The target is a YraN family protein from Corynebacterium argentoratense. Its binding site combines an exposed strand with neighbouring helices, and the binder is a 63-residue miniprotein. All structures and outcomes described here are computed predictions, and none comes from an assay.

Target sequence: MGFVSARRSSSQRSATGEIAATSRAHALGRRGEDAAAALYESDGARIVARNVRYPVGEIDIVVDDRGLLIFVEVKTRSSHNYGTSEHIDARKLRCLRHAAAQWLRDAQWAGRDCRFDVVVAAPDGLTVHQGVDVYEL

Starting binder: SFTKGYTLIDKSIERDKKGRIIIVLTYKKDLPAGFYNILTLTLDKNGKPIMIKIQIRKKEEEQ

Predicted complex (target, then binder):
């Protein structure tokens, strides 16, 4: 059985595209992963996979941004006030790195440029920590 | 870029908790119904982005 889907998001094609993505994040405040995915999509990236789980670790979102693979960890917080103190445990980052390595091997995407991001979702907004160093742990 | 459609409203040079120099750019984008977004872009001393924070606010917070 073949299934061809056309993905269409009103937030990417309307004058209120970023507003809709941010409002959706706020309105859905119970699903930080959805808000993070919408943010990347509103910026023109494509979601390749979600909730990838291996024995060695897991990946919340895999993003393809015009050839750059981004492996995303999403954290949900009840308050945005400590966004600058958001420090992810080195063990957790190591697990994310291992899961990403396994995903790249399984998907035969070896040699692709990649980046690791941490998104902190709160009721009033999102914080994106771009390019977290997972190799010097 | 996450800043498309935003207006720069502030630029400051600050220090993080470890004393390192950072550049903080604050952007604003008006939204319908009295809401607006504040986007804070934090760069290291070399201009490399390290953090992007997007927060929705409402007009009651402006008063």
């Amino acid at each position: 059985m073949g299934f061809v889907s056309a993905r269409r998001s009103s937030s990417q094609r309307s004058a209120t595209g970023e507003i809709a993505a941010t409002s959706r994040a706020h309105a859905l405040g119970r699903r930080g992963e959805d808000a993070a995915a919408a943010l990347y999509e509103s910026d023109g990236a494509r979601i390749v996979a979600r909730n990838v789980r291996y024995p060695v670790g897991e990946i919340d979102i895999v993003v393809d941004d015009r050839g750059l693979l981004i492996f995303v960890e999403v954290k949900t917080r009840s308050s945005h006030n400590y966004g600058t103190s958001e420090h992810i445990d080195a063990r957790k980052l190591r697990c994310l790195r291992h899961a990403a390595a396994q995903w790249l091997r399984d998907a035969q995407w070896a040699g692709r440029d990649c980046r690791f991001d941490v998104v902190v979702a709160a009721p009033d907004g999102l914080t994106v920590h771009q390019g977290v160093d997972v190799y010097e742990l | 870029s996450f800043t498309k459609g935003y207006t720069l409203i502030d630029k400051s040079i600050e220090r993080d908790k470890k004393g390192r120099i950072i550049i903080v750019l604050t952007y604003k984008k008006d939204l319908p119904a009295g809401f607006y977004n504040i986007l804070t872009l934090t760069l290291d001393k070399n201009g490399k982005p390290i953090m992007i924070k997007i927060q929705i606010r409402k007009k009651e917070e402006e008063q």

Initially, the binder's fourth strand pairs with the target's Asp124–Val128 segment, while binder Phe2 and Ile54 rest against target Leu39 on a helix. Each step mutates the incumbent, the best design so far, and is compared with it.

## Step 1: Phe2Gln and Lys53Leu

Binder Phe2, in a loop, contacts target Leu39 and Asp43, and binder Lys53, on the fourth strand, contacts target Thr127. Carrying Phe2Gln and Lys53Leu, the design is probably a weaker binder than the incumbent. No reliable pose emerges. Lost aromatic packing may contribute, but the two effects cannot be separated.

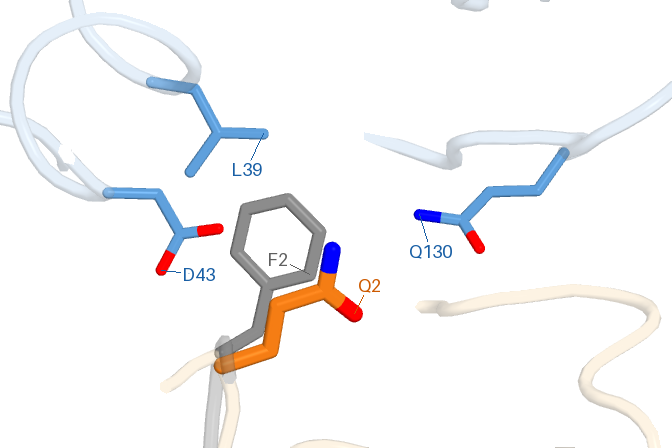
Phe2Gln is overlaid on the earlier pose, with the old side chain gray, the new one orange, and target Leu39, Asp43 and Gln130 blue. Dashes in these pictures mark polar contacts in a single prediction; only those that persist from model to model count as bonds in the text.

## Step 2: Lys29Glu

Lys29, on the binder's second strand, forms a salt bridge with target Glu18. Incorporating Lys29Glu is predicted to reduce affinity. The variant cannot be placed with confidence, plausibly because attraction to Glu18 becomes repulsion.

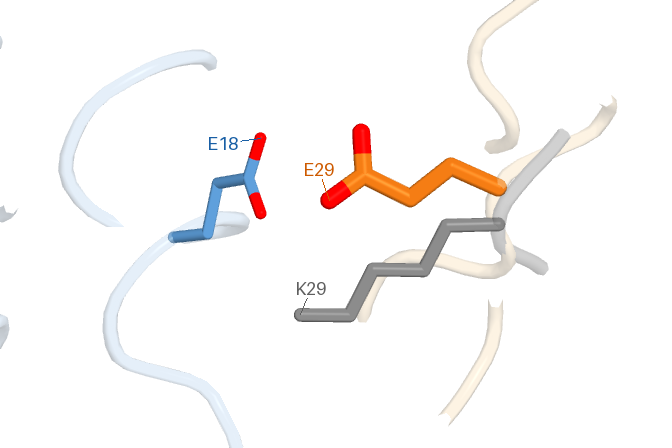
Lys29Glu is overlaid on the earlier pose beside target Glu18.

## Step 3: Phe2Arg

This mutation replaces only the binder ring lying against target Leu39 and Asp43. With Phe2Arg installed, the design is expected to prove an inferior binder. Its binding mode is uncertain. Arginine could in principle pair with Asp43, but it is probably a poor substitute for a hydrophobic ring beside Leu39.

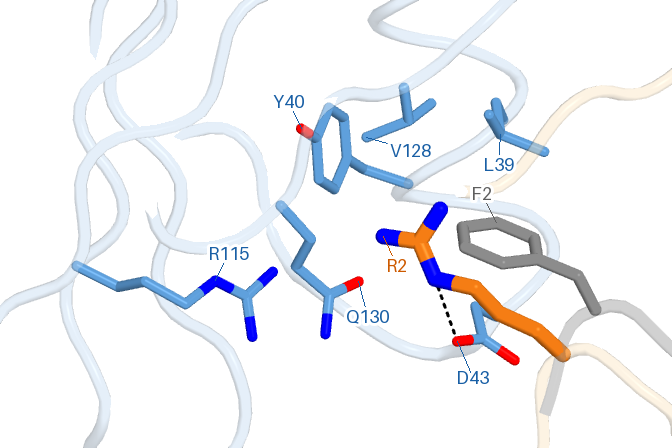
Phe2Arg is shown with target Leu39, Tyr40, Asp43, Arg115, Val128 and Gln130.

## Step 4: Pro49Val

Pro49, in the loop before the binder's fourth strand, only grazes target Gln130. Carrying Pro49Val, the design is predicted to bind more strongly, and it becomes the incumbent. The Val49 backbone hydrogen-bonds to Gln130, while binder Pro32 loses contact with target Ile19. Replacing proline frees a backbone amide and relaxes the loop, which may permit the new bond.

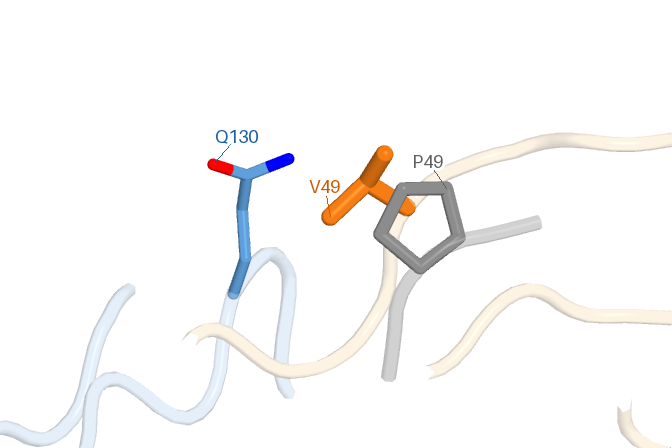
Pro49Val is shown beside target Gln130.

## Step 5: Ile56Pro

In the incumbent, fourth-strand Ile56 lies against target Ser23 and shares a backbone hydrogen bond with target Asp124. Incorporating Ile56Pro is predicted to boost affinity, and the mutation is kept. Proline gives up that bond and merely brushes target Asp124 and Gly125, so the contacts do not explain the gain.

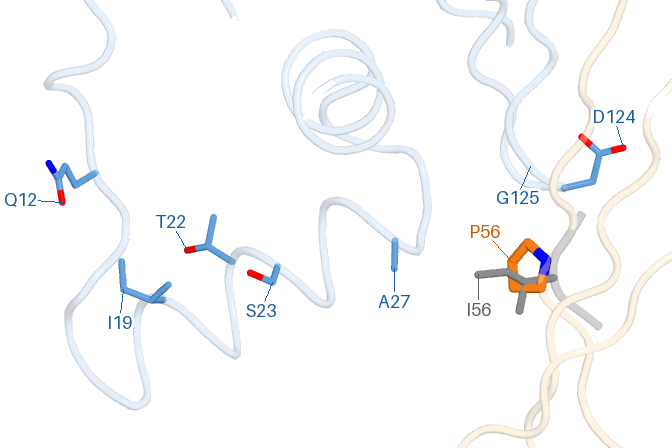
Ile56Pro is shown among target residues including Ile19, Thr22, Ser23, Asp124 and Gly125.

## Step 6: Phe2Arg and Ile52Ser

Binder Phe2 contacts target Leu39 and Asp43, while binder Ile52 packs against target Val128 and pairs with its backbone. With Phe2Arg and Ile52Ser installed, the design is expected to prove a far inferior binder. No dependable complex is obtained. Both mutations remove hydrophobic surface, a likely cause, although serine's share is unknown.

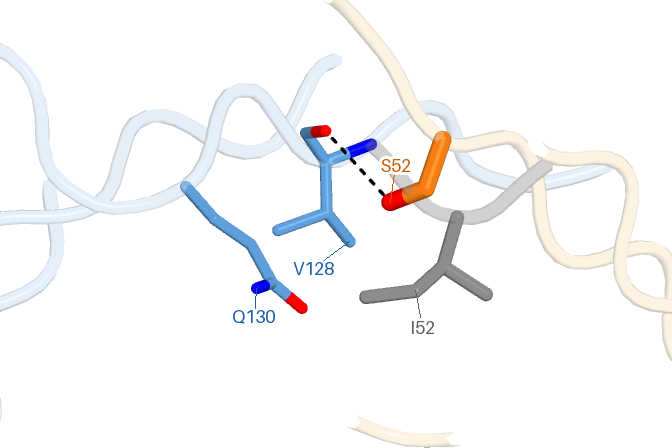
Ile52Ser is shown with target Val128 and Gln130.

## Step 7: Val49Pro

This reversion replaces binder Val49, whose backbone bonds to target Gln130. Carrying Val49Pro, the design is predicted to bind about as well as the incumbent, which stays in place. Proline again only grazes Gln130, but the pose shifts and binder Phe2 reaches target Tyr40. That contact may compensate, or the bond may matter less than step 4 suggests.

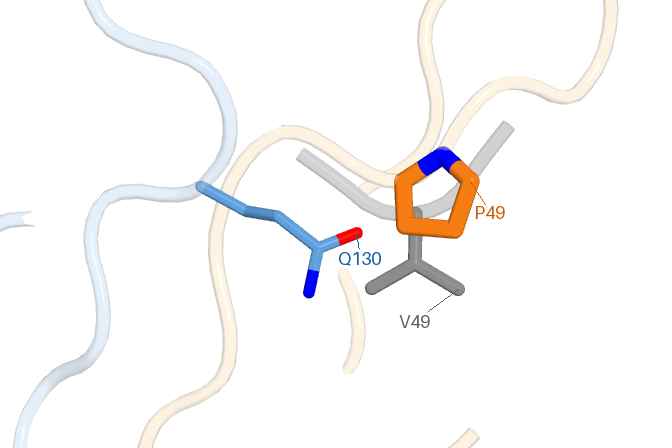
Val49Pro is shown next to target Gln130.

## Step 8: Val49Gln and Gln55Tyr

Binder Val49 bonds to target Gln130, and binder Gln55 lightly touches target Asp124 and Gly125. Incorporating Val49Gln and Gln55Tyr is predicted to reduce affinity sharply. No trustworthy pose results. Tyrosine may crowd the strand pairing, or a longer side chain may not suit position 49, but neither mutation is tested alone.

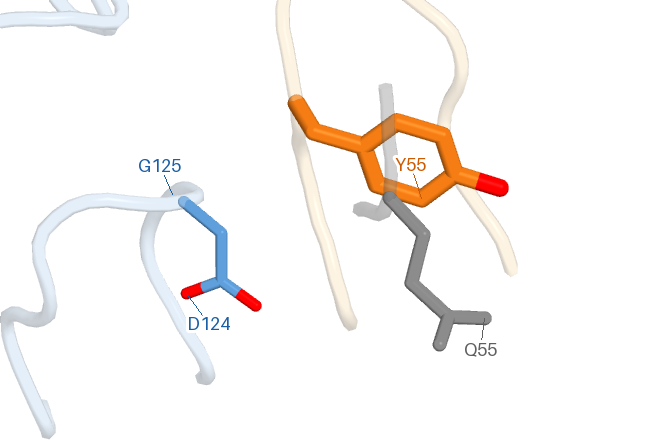
Gln55Tyr is shown with target Asp124 and Gly125.

## Step 9: Val49Met

A long, flexible side chain replaces binder Val49, the hydrogen-bond partner of target Gln130. With Val49Met installed, the design is expected to prove a much poorer binder. Methionine packs against Gln130 without the backbone bond, and binder Phe2 gains target Tyr40. Proline also lacks that bond yet is tolerated in step 7, so methionine's length or flexibility is the likelier problem.

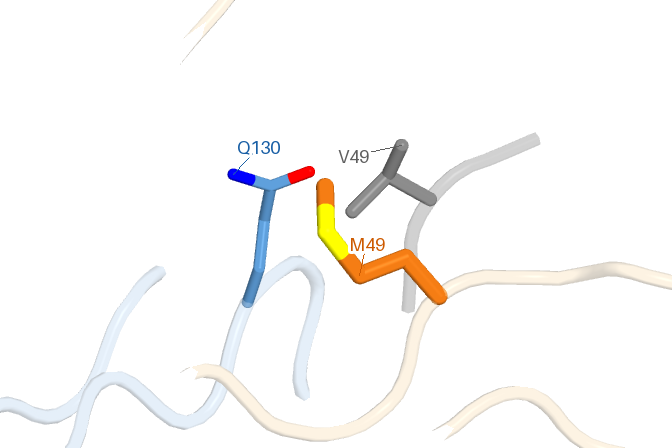
Val49Met is shown against target Gln130.

## Step 10: Phe2Val and Ile52Val

Both residues shrink: binder Phe2, which contacts target Leu39 and Asp43, and binder Ile52, which packs and pairs with target Val128. Carrying Phe2Val and Ile52Val, the design is predicted to be a far weaker binder. The pose moves, Val2 makes only a backbone hydrogen bond to Asp43, and Val52 retains only the pairing. Binder Pro32 and Lys53 gain contact with target Ile19 and Thr127, respectively, which apparently cannot offset the lost packing.

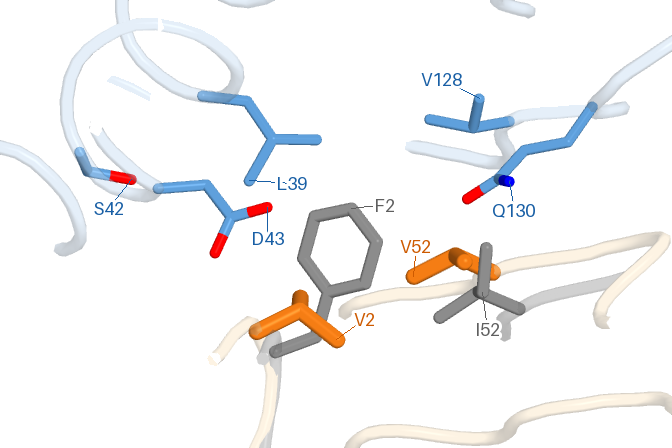
Phe2Val and Ile52Val are shown with target Leu39, Ser42, Asp43, Val128 and Gln130.

## Step 11: Met51Glu

Met51, on the binder's fourth strand, lies across target Thr127 and His129. Incorporating Met51Glu is predicted to raise affinity, and this variant becomes the incumbent. Glutamate keeps both contacts, and binder Phe2 adds target Tyr40. A carboxylate may suit the polar threonine and histidine better than methionine does.

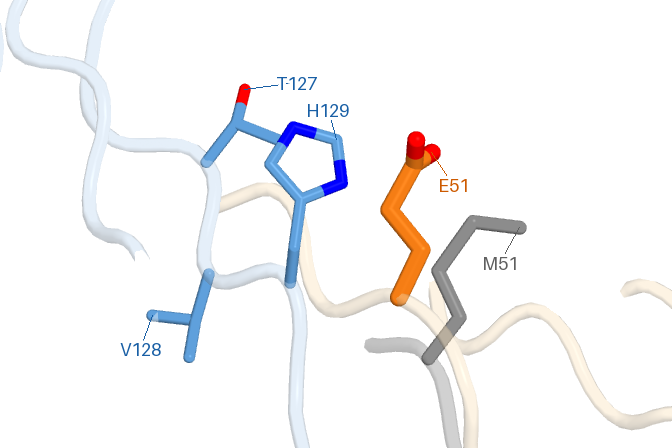
Met51Glu is shown with target Thr127, Val128 and His129.

## Step 12: Glu51His

Histidine replaces the binder glutamate spanning target Thr127 and His129. With Glu51His installed, the design is expected to prove a markedly inferior binder. His51 touches only His129. Binder Ile50 also loses its backbone bond to target Gln130, and binder Ile52 its packing on target Val128, suggesting that the ring disturbs the strand pairing.

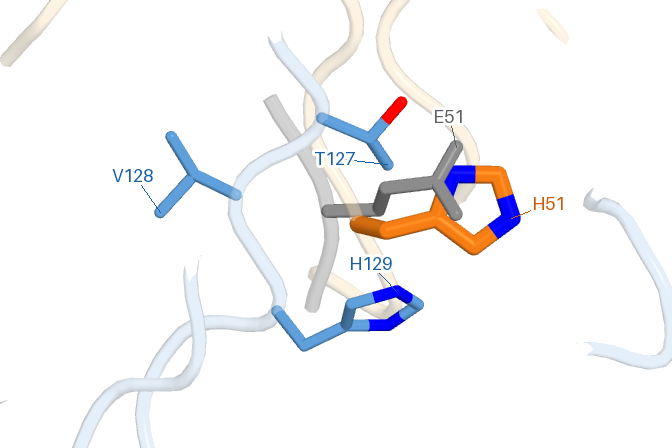
Glu51His is shown with target Thr127, Val128 and His129.

## Step 13: Ile50Lys and Ile52Val

Binder Ile50 pairs with the backbone of target Gln130, and binder Ile52 pairs and packs with target Val128. Carrying Ile50Lys and Ile52Val, the design is predicted to be a stronger binder, and both mutations are kept. The backbone bonds persist, and binder Phe2 takes over the packing on Val128, although binder Glu51 approaches the like-charged target Glu86. Valine may make room for the ring, which is absent in step 10, but neither mutation can be credited alone.

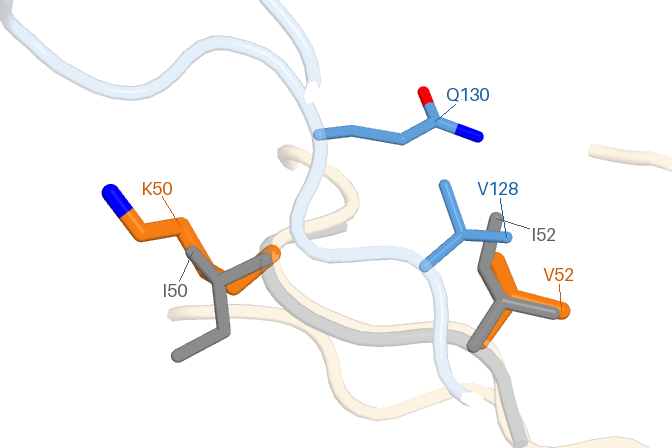
Ile50Lys and Ile52Val are shown with target Val128 and Gln130.

## Step 14: Thr3Lys and Lys4His

In the binder's N-terminal loop, Thr3 skims target Asp43, and Lys4 skims target Ser42 and Asp43. Incorporating Thr3Lys and Lys4His is predicted to lower affinity greatly. Neither new residue holds a steady contact. The pose shifts, separating binder Phe2 from target Val128 and binder Glu51 from target Glu86. The original loop residues may help position Phe2.

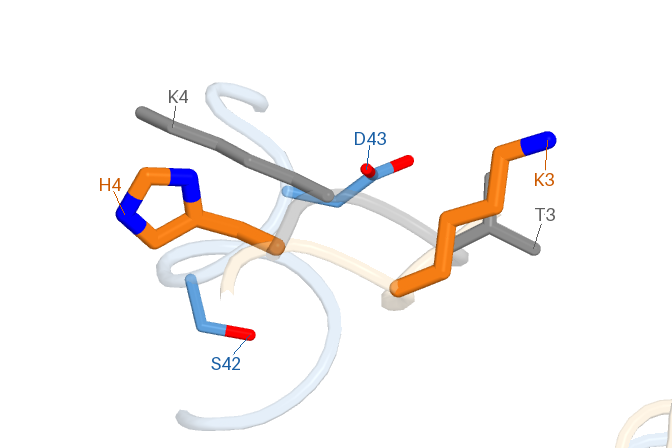
Thr3Lys and Lys4His are shown near target Ser42 and Asp43.

## Step 15: Pro56Tyr

Binder Pro56 now rests against target Ser23. With Pro56Tyr installed, the design is expected to prove a far inferior binder. In a shifted pose, tyrosine contacts target Leu39 and Val128 and pairs with the backbone of target Leu126. Binder Arg57 gains a salt bridge and hydrogen bond with target Asp124, and binder Glu51 leaves target Glu86. However, binder Phe2 loses target Tyr40 and Val128. Tyrosine probably alters the strand register and competes with Phe2 for the same patch.

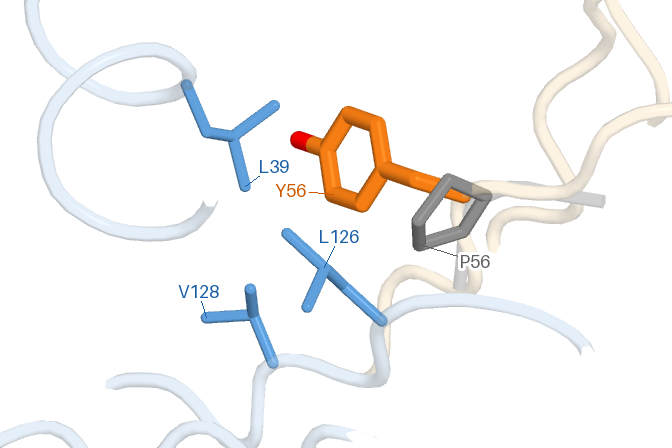
Pro56Tyr is shown with target Leu39, Leu126 and Val128, with the old binder overlaid on the new pose.

## Step 16: Ala33Asp

Ala33 sits in a binder loop without lasting target contact. Carrying Ala33Asp, the design is predicted to bind much like the incumbent, which is retained. Aspartate likewise makes no steady contact, probably explaining why the charge is tolerated.

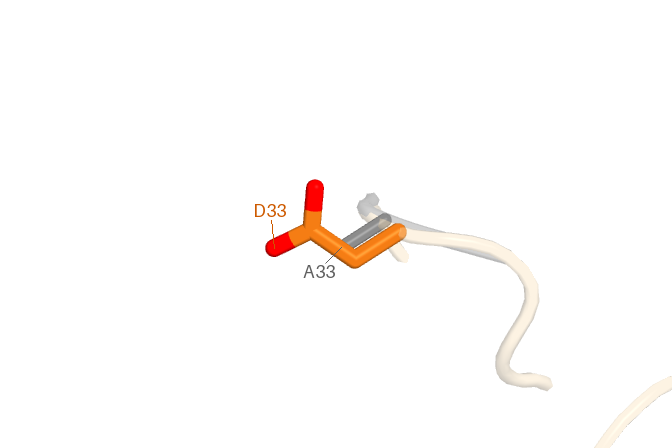
Ala33Asp is shown with no target residue close enough to draw.

## The final design and what the target favors

The best design comes from step 13 and carries Pro49Val, Ile50Lys, Met51Glu, Ile52Val and Ile56Pro. It is predicted to bind far better than the starting design, with a confidently modelled interface.

Final binder: SFTKGYTLIDKSIERDKKGRIIIVLTYKKDLPAGFYNILTLTLDKNGKVKEVKIQPRKKEEEQ

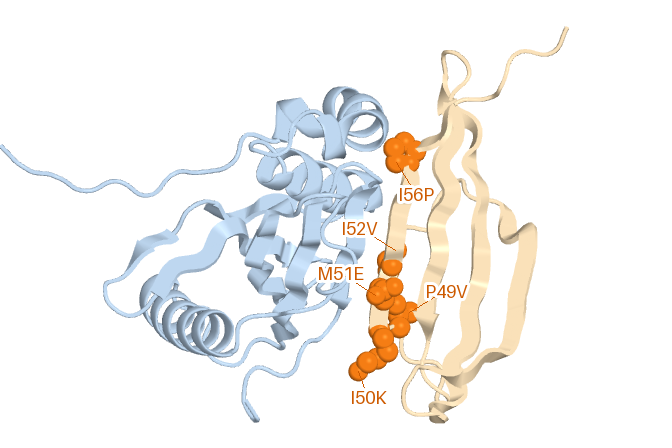
The final complex shows the target in pale blue and the binder in pale orange, with mutated side chains as orange spheres.

The predictions favor a binder strand whose residues 50, 52 and 54 pair with the backbones of target Gln130, Val128 and Leu126. Beside it, they favor phenylalanine at binder position 2, covering target Leu39, Tyr40, Asp43 and Val128, with the binder's Thr3 and Lys4 preserved. Binder Ile54 and Pro32 add hydrophobic contacts with target Leu39 and Ile19, although neither is varied.

Along the binder strand, the preferred side chains are glutamate at 51, facing target Thr127 and His129, lysine at 50 together with valine at 52, and proline at 56. Compact valine or proline suits position 49. The predictions disfavor replacing Phe2, as well as long side chains at 49, histidine at 51, tyrosine at 56 and, at least in the starting pose, an acid at 29 opposite target Glu18.